Student: What are we starting from?

Tutor: The target is a VOC domain-containing protein from Pseudomonadota, possibly just one domain of it: MSATPPAAPQFLAADHVSWTVDDADAVAKFYCDVFGASEMFRMGPMDAAAMPVDEEGRDWMETHVNVPGACLSLIMLKLTDNLNLQLAQYDKPADRKTEFPRHCDAGGHHLGLRVDDVEKAASYLAAYGCTVMEIIEIPEGPLAGHKNLYVTDPFGLPIEIVD

The starting design is a 92-residue minibinder: DDDEDIVEELEDLLEELAAAPDDYDPYLFPEMMILFQILQRIIREMGNNGDGEDDDEALEEAKEMLQRLMEMMFRYYRRMMEAEREEEEEER

Structure prediction before any mutation:
């Protein structure tokens, strides 16, 4: 059983992060218009009801993402040269939670983006409907003078801007 | 009957796409997406009719085709990303 552990794979690169959102079209448009993202493709809706079940009666959504009966649409955006952003819109099941976790809640997350000018980003993003928090300036150490900023987009999605 | 003829045409196209090697044209993803939407609509229409056992068999066959098409689309996405990574490395 434990005589020979499996060989480790080579982890090559970050491919994407995924956000589950209520309206993938609206979110995609916002990130394309405001953040300069470009749409790579979209896929769906992929409805479990339109797919065969396996011999145990499990649908495709159950066996691949553990959400039985789901209906999912995906939009893949190229956000920066080195990161794709996937937007996942579920139209089923009906009992989905629609509130995003706070930073202090388990499962909470944010996307960090490096910019040329944090103060410029703050003004820019506020003008496009983001909630912009206070700029943090690092006073000492190797990062002294660098700034960061927490932002919530108009859909409630959390971003950290750094320089 | 018309639905069955369309499903047979789509099956032929799907087999042609599935026979393509890994070096298939990366710009066919939008066409696969269009086929996916068409097949999904046909499945919905066949399910709404509920005419009998013959429709049940055609319906299940269409669902299996949809699953095969979806799996091809995921494989194609992986090929696109692989090609993009290789292009980036060659420019270095």
């Amino acid at each position: 059983m434990s005589a020979t552990p499996p060989a480790a794979p080579q982890f090559l690169a970050a491919d994407h992060v995924s956000w589950t959102v209520d309206d993938a079209d609206a979110v995609a448009k916002f990130y394309c218009d405001v953040f300069g993202a470009s749409e790579m493709f979209r896929m769906g809706p992929m409805d479990a009801a339109a797919m065969p079940v396996d011999e145990e009666g499990r649908d495709w959504m159950e066996t691949h993402v553990n959400v039985p009966g789901a209906c999912l649409s995906l939009i893949m955006l190229k956000l920066t040269d080195n990161l794709n952003l996937q937007l996942a819109q579920y139209d089923k099941p009906a009992d989905r939670k629609t509130e995003f976790p706070r930073h202090c809640d388990a499962g909470g997350h944010h996307l960090g983006l490096r910019v040329d000018d944090v103060e410029k980003a703050a003004s820019y993003l506020a003008a496009y409907g983001c909630t912009v928090m206070e700029i943090i300036e690092i006073p000492e150490g190797p990062l002294a003078g660098h700034k960061n900023l927490y932002v919530t987009d108009p859909f409630g999605l959390p971003i950290e801007i750094v320089d | 009957d018309d639905d069955e003829d369309i499903v047979e045409e789509l099956e032929d196209l799907l087999e042609e796409l599935a026979a393509a090697p890994d070096d298939y044209d990366p710009y066919l993803f939008p066409e696969m997406m269009i086929l996916f939407q068409i097949l999904q609509r046909i499945i919905r229409e066949m399910g709404n009719n509920g005419d009998g056992e013959d429709d049940d068999e055609a319906l299940e066959e269409a669902k299996e085709m949809l699953q095969r098409l979806m799996e091809m689309m995921f494989r194609y996405y992986r090929r696109m990303m692989e090609a993009e990574r290789e292009e980036e490395e060659e420019e270095r």

All the structures and binding outcomes here are computed, not measured.

Student: How does the binder sit?

Tutor: Helices 2 and 3 lie against a target strand bearing F41 and M43 and the following loop, G44 to P52. The binder's F36, M70, M73 and F74 pack among the target's M43, M46, M51 and W60. Its Q37, Q40 and K63 hydrogen-bond to the loop backbone, while its Y77 and E84 pair with the target's D15 and K78.

Student: What happens with M to F at position 81?

Tutor: It is predicted to impair binding, and the design has no reliable docked arrangement. This helix 3 methionine only grazes the target's D15, M40 and N84. A rigid ring may fit poorly where a flexible chain can adjust, though there are no new contacts to confirm that. The starting design remains the running best.

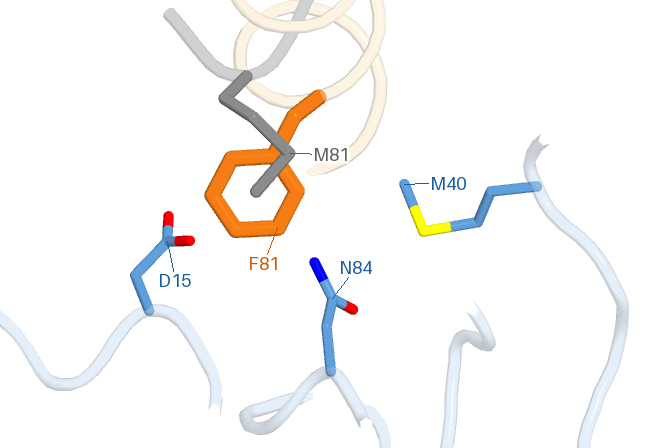
M to F at position 81 near target D15, M40 and N84, with the old side chain gray, the new one orange and target residues blue. Each close-up shows one of several predicted models, with close polar atoms joined by dashes; the discussion ignores those that don't recur across predictions.

Student: And L to N at position 66?

Tutor: Computed binding goes up. On helix 3, leucine simply rests against the target's A50. Asparagine hydrogen-bonds to that residue's backbone and packs against M51, so a small amide seems to suit this exposed loop. The binder's F36 also reaches target M51, and its Q40 gains contact with A50 and a hydrogen bond to the D47 backbone. Two hydrogen bonds disappear, from binder K63 to target A49 and from binder Y77 to target D15. This becomes the running best.

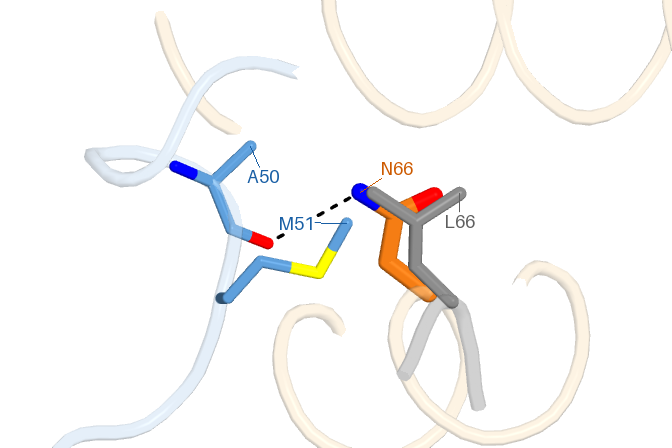
L to N at position 66, beside target A50 and M51.

Student: What about R to L at position 44?

Tutor: That is expected to enhance affinity. The arginine, on helix 2, has no lasting contact with the target. Leucine settles against the target's D47, A49 and A50, and the binder's Q40 now packs against D47 too. A compact nonpolar side chain probably covers those alanines better than a long charged one. The running best now carries both N66 and L44.

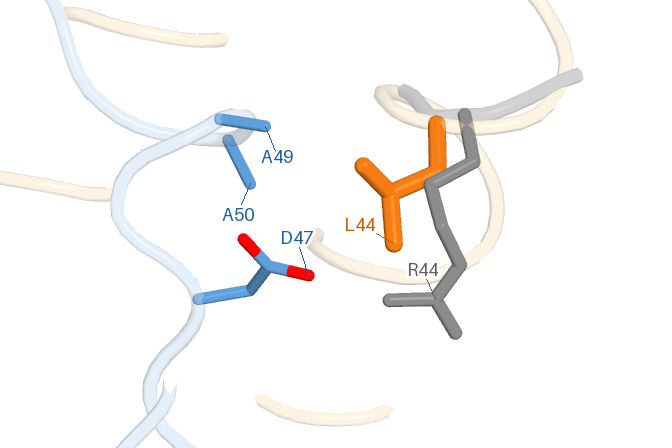
R to L at position 44, beside target D47, A49 and A50.

Student: Suppose we combine I to Y at position 43 with K to E at position 63?

Tutor: The pair comes out far behind in the prediction, with no dependable placement on the target. In the running best, I43 on helix 2 touches the target's A50, and K63 on helix 3 lies along A50, M51 and P52. Tyrosine might crowd the loop, or the reversed charge might be unwelcome, but we cannot tell which change is responsible. Neither is kept.

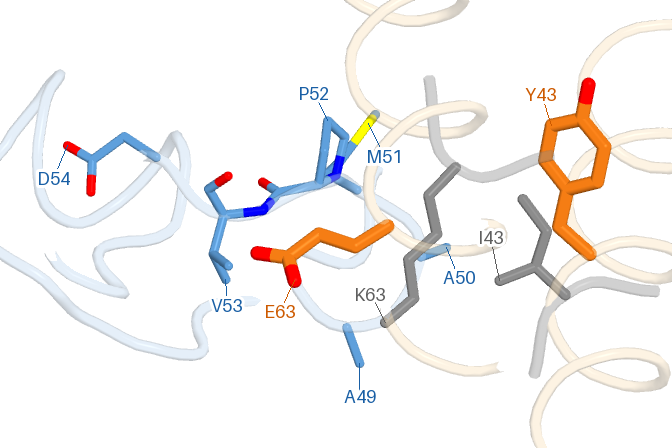
I to Y at position 43 and K to E at position 63, laid onto the earlier design's pose near target A49 to D54.

Student: How does A to E at position 19 fare?

Tutor: Computed binding is essentially unchanged. This position is on helix 1, where neither residue keeps any contact with the target, so the added charge has no partner there. A19 stays.

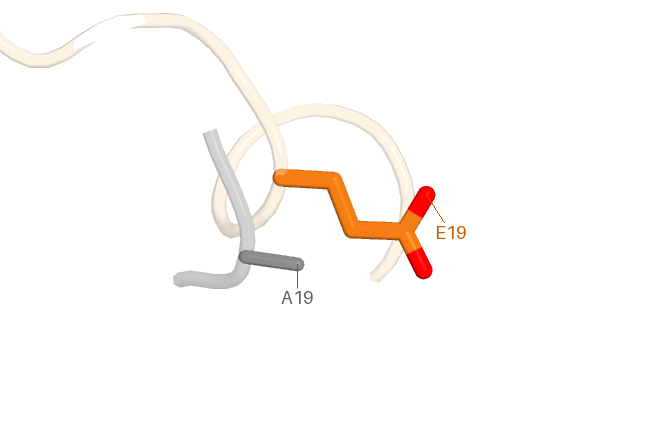
A to E at position 19, with no target residue close enough to draw.

Student: And Q to E at position 37?

Tutor: It comes out about level in the prediction. The helix 2 glutamine hydrogen-bonds to the backbone of the target's G44 and P45. Glutamate, which cannot donate to a backbone carbonyl, loses both bonds, suggesting that they contribute little overall. The running best keeps Q37.

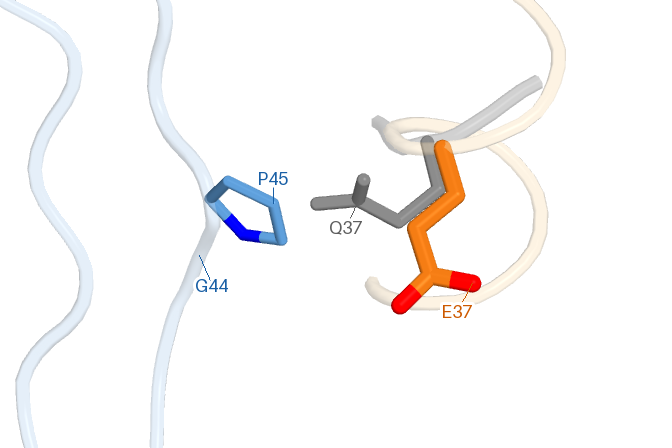
Q to E at position 37, near target G44 and P45.

Student: What does E to K at position 88 do?

Tutor: Expected affinity hardly moves. Late in helix 3, glutamate just brushes the target's K78 and D81. Lysine packs against D81 and hydrogen-bonds to its backbone, but also brings a positive charge close to K78. Gain and repulsion may cancel, and E88 stays.

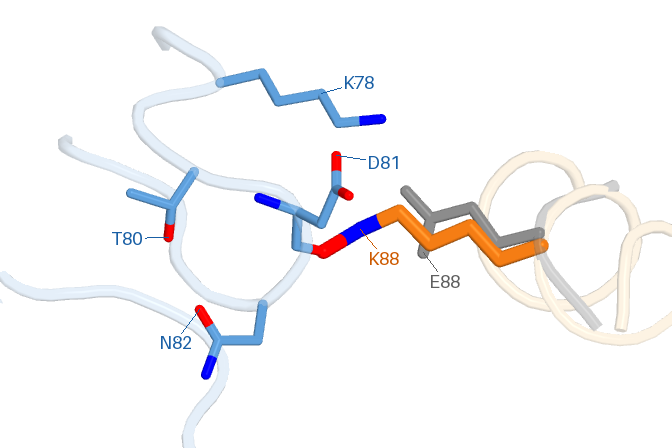
E to K at position 88, near target K78, T80, D81 and N82.

Student: And R to K at position 85?

Tutor: The prediction shows no real difference. Arginine on helix 3 forms a salt bridge with the target's D15. The shorter lysine keeps the charge but holds no contact, so that bridge appears dispensable. The change is not adopted.

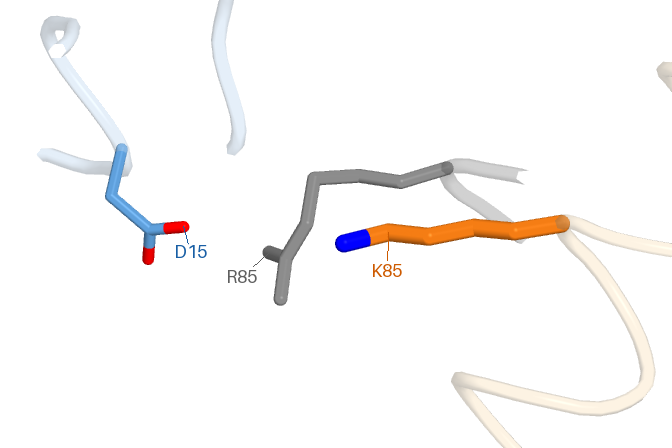
R to K at position 85, near target D15.

Student: What about Q to M at position 37?

Tutor: Computed binding holds steady. Methionine trades the hydrogen bonds to the target's G44 and P45 for packing on the P45 ring, and the binder's N66 loses its bond to target A50. The new nonpolar contact may offset these losses. The running best stands.

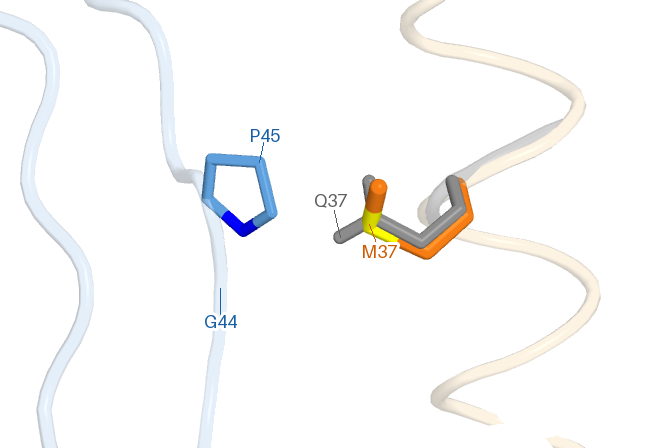
Q to M at position 37, near target G44 and P45.

Student: And K to M at position 63?

Tutor: This design roughly ties with the running best in the prediction. Methionine lies along the target's A50, M51 and P52 just as lysine does, suggesting that the long carbon chain matters more than the positive tip. Elsewhere, binder E84 gains packing on target K78, while binder E64 leaves target P52. We keep K63.

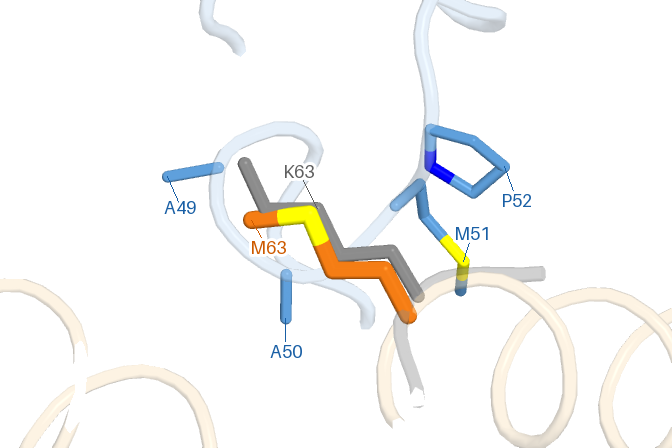
K to M at position 63, beside target A49, A50, M51 and P52.

Student: How about M to Q at position 81?

Tutor: It is expected to leave affinity much as it is. In the running best, methionine packs against the target's M40. Glutamine, similarly flexible but polar, only skims D15, M40 and N84, so that packing seems to count for little here. M81 remains.

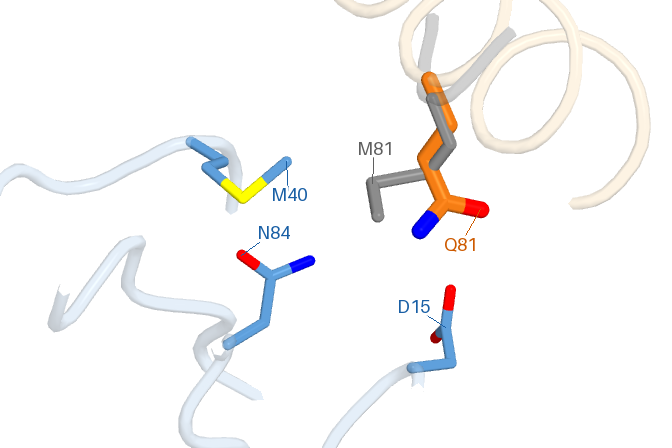
M to Q at position 81, near target D15, M40 and N84.

Student: And M to T at position 81?

Tutor: Computed binding stays about the same. The short threonine gives up the packing on the target's M40 and scarcely reaches it or D15. Set beside phenylalanine, which was tried on the starting design, this suggests that the position accepts slim or small side chains more readily than a ring. It is not carried forward.

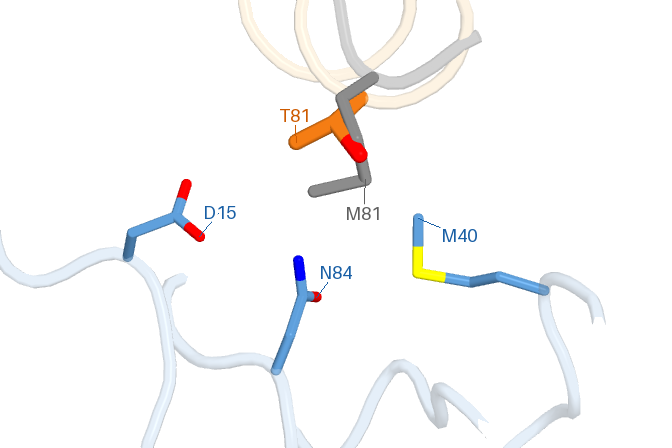
M to T at position 81, near target D15, M40 and N84.

Student: What if Y to R at position 77 accompanies M to T at position 81?

Tutor: Together they come out about even in the prediction. Tyrosine, on helix 3, packs against the target's F41 and M76, whereas arginine keeps only F41. Threonine again makes just glancing contact with target M40. Since threonine alone is neutral, the aromatic ring at 77 looks unnecessary. The running best is unchanged.

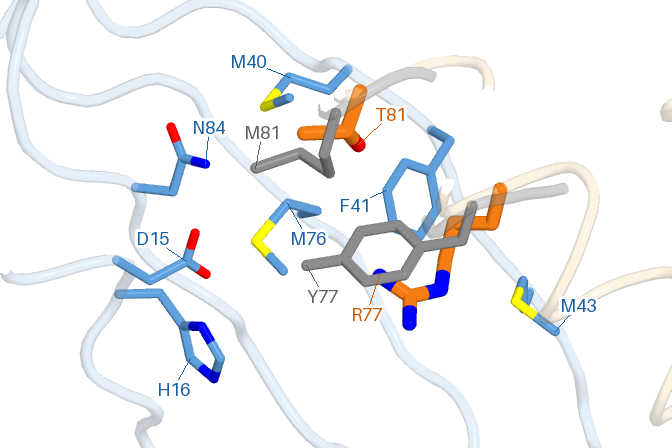
Y to R at position 77 and M to T at position 81, near target D15, M40, F41 and M76.

Student: And R to Q at position 85?

Tutor: Expected affinity is much the same. Glutamine removes both the charge and the salt bridge to the target's D15, and makes no stable contact instead. As with lysine, the bridge seems to add little, perhaps because water competes for those charges. R85 stays.

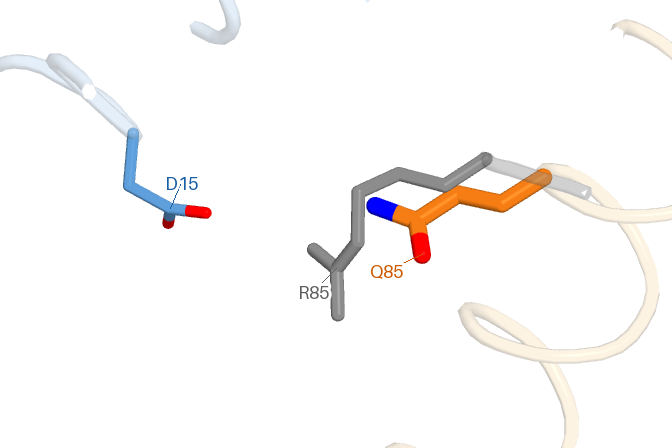
R to Q at position 85, near target D15.

Student: What about M to Y at position 73?

Tutor: That is expected to reduce affinity. The helix 3 methionine packs against the target's M43. Tyrosine keeps that contact, adds F41 and hydrogen-bonds to the backbone of R42. The binder's M70 and M80 gain contacts with target M43 and M40 respectively, while its F29 loses M43. These mostly added contacts do not explain the decline, though the larger ring may disturb the fit around M43. We keep methionine.

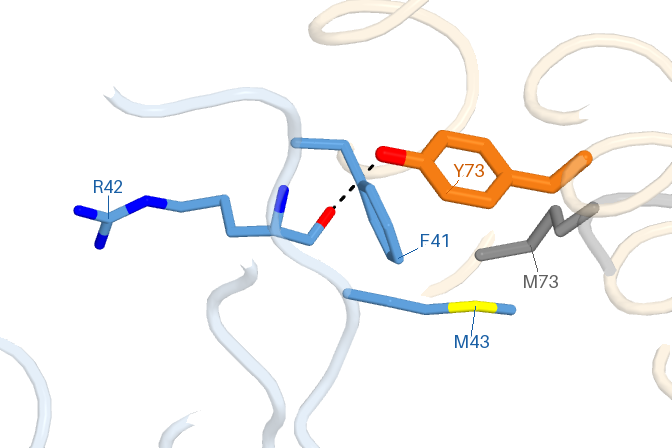
M to Y at position 73, beside target F41, R42 and M43.

Student: And Y to A at position 77 with E to N at position 91?

Tutor: This combination is predicted to improve binding. Alanine still touches the target's F41 but gives up M76, and the binder's M81 now packs against both. The binder's E88 also comes close to the like-charged target D81. Position 91, near the binder's end, has no sustained target contact with either residue. Removing the ring may let helix 3 settle more snugly, which arginine would be too large to allow, but neither change is tested alone, so neither gets the credit. Both enter the running best.

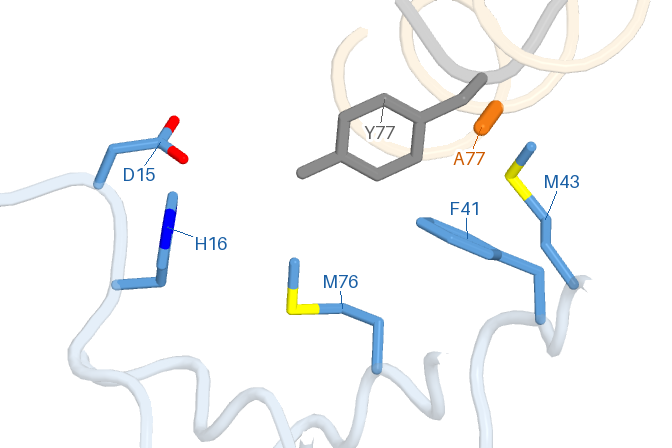
Y to A at position 77, near target D15, H16, F41, M43 and M76.

Student: What does Q to L at position 37 do?

Tutor: Computed binding barely shifts. Leucine replaces the backbone hydrogen bonds to the target's G44 and P45 with packing on P45, much as methionine does. The position seems to tolerate polar, acidic and nonpolar residues alike. Q37 remains.

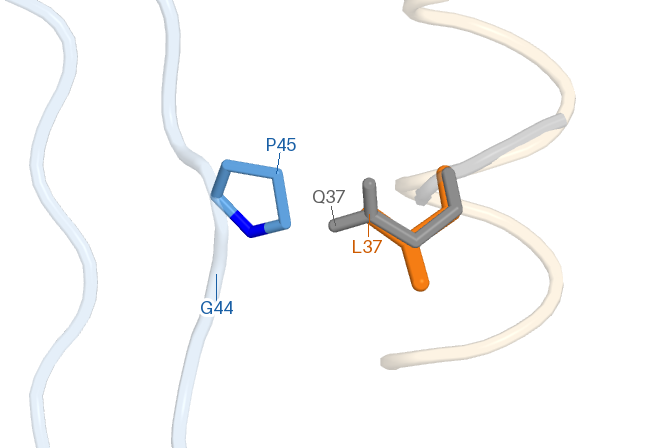
Q to L at position 37, near target G44 and P45.

Student: And M to I at position 80?

Tutor: It finishes about level in the prediction. Methionine on helix 3 packs against the target's F41. Isoleucine preserves that nonpolar contact and also touches M40, without evident benefit, so M80 stays.

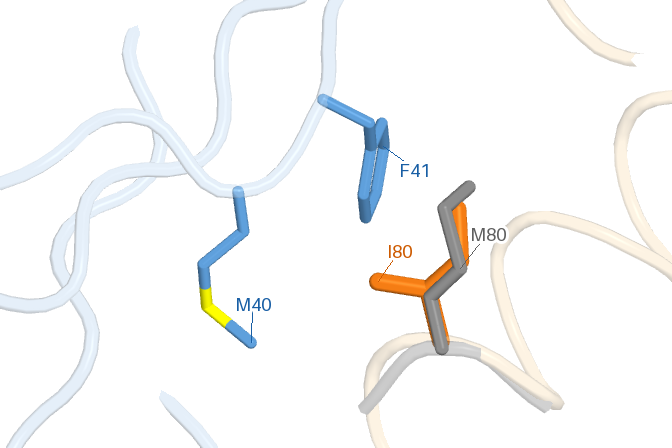
M to I at position 80, beside target M40 and F41.

Student: Which design is best overall?

Tutor: The one carrying L to N at position 66, R to L at position 44, Y to A at position 77 and E to N at position 91. It comes out far ahead of the starting design in the prediction, with a confidently modelled interface: DDDEDIVEELEDLLEELAAAPDDYDPYLFPEMMILFQILQRIILEMGNNGDGEDDDEALEEAKEMNQRLMEMMFRYARRMMEAEREEEEENR

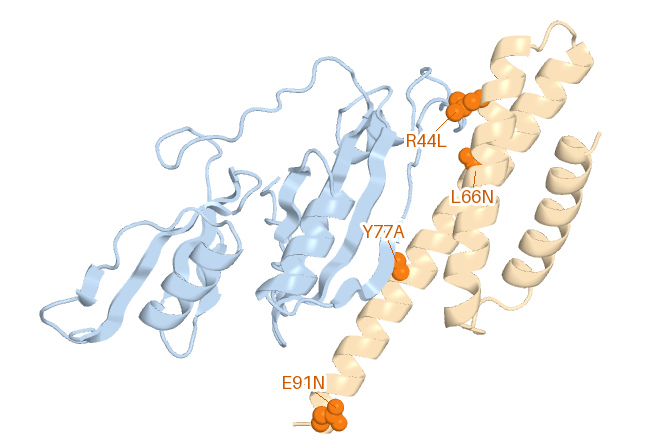
The final complex, with the target pale blue, the binder pale orange and side chains that differ from the start as orange spheres.

Student: So what does this target want from a binder?

Tutor: The predictions favor a nonpolar core, with binder F29, M33, F36, M70, M73 and F74 covering the target's M43, M46, M51 and W60, although of these only position 73 is varied. Along the target's D47 to P52 loop, they favor a small hydrogen-bonding amide at binder position 66 and a nonpolar leucine at 44, with Q40 bonding to the backbone and a long side chain at 63. Against the target's F41 and M76, they favor alanine at 77 beside methionine at 81, seen together with asparagine at 91. Binder E84 and E88 pair with target K78, while positions 19, 37, 80, 85 and 88 tolerate the changes tried.

The things to avoid, by these predictions, are tyrosine at 73, phenylalanine at 81, and tyrosine at 43 combined with glutamate at 63. Each introduces an aromatic ring, which suggests that a close fit matters more to this target than added bulk.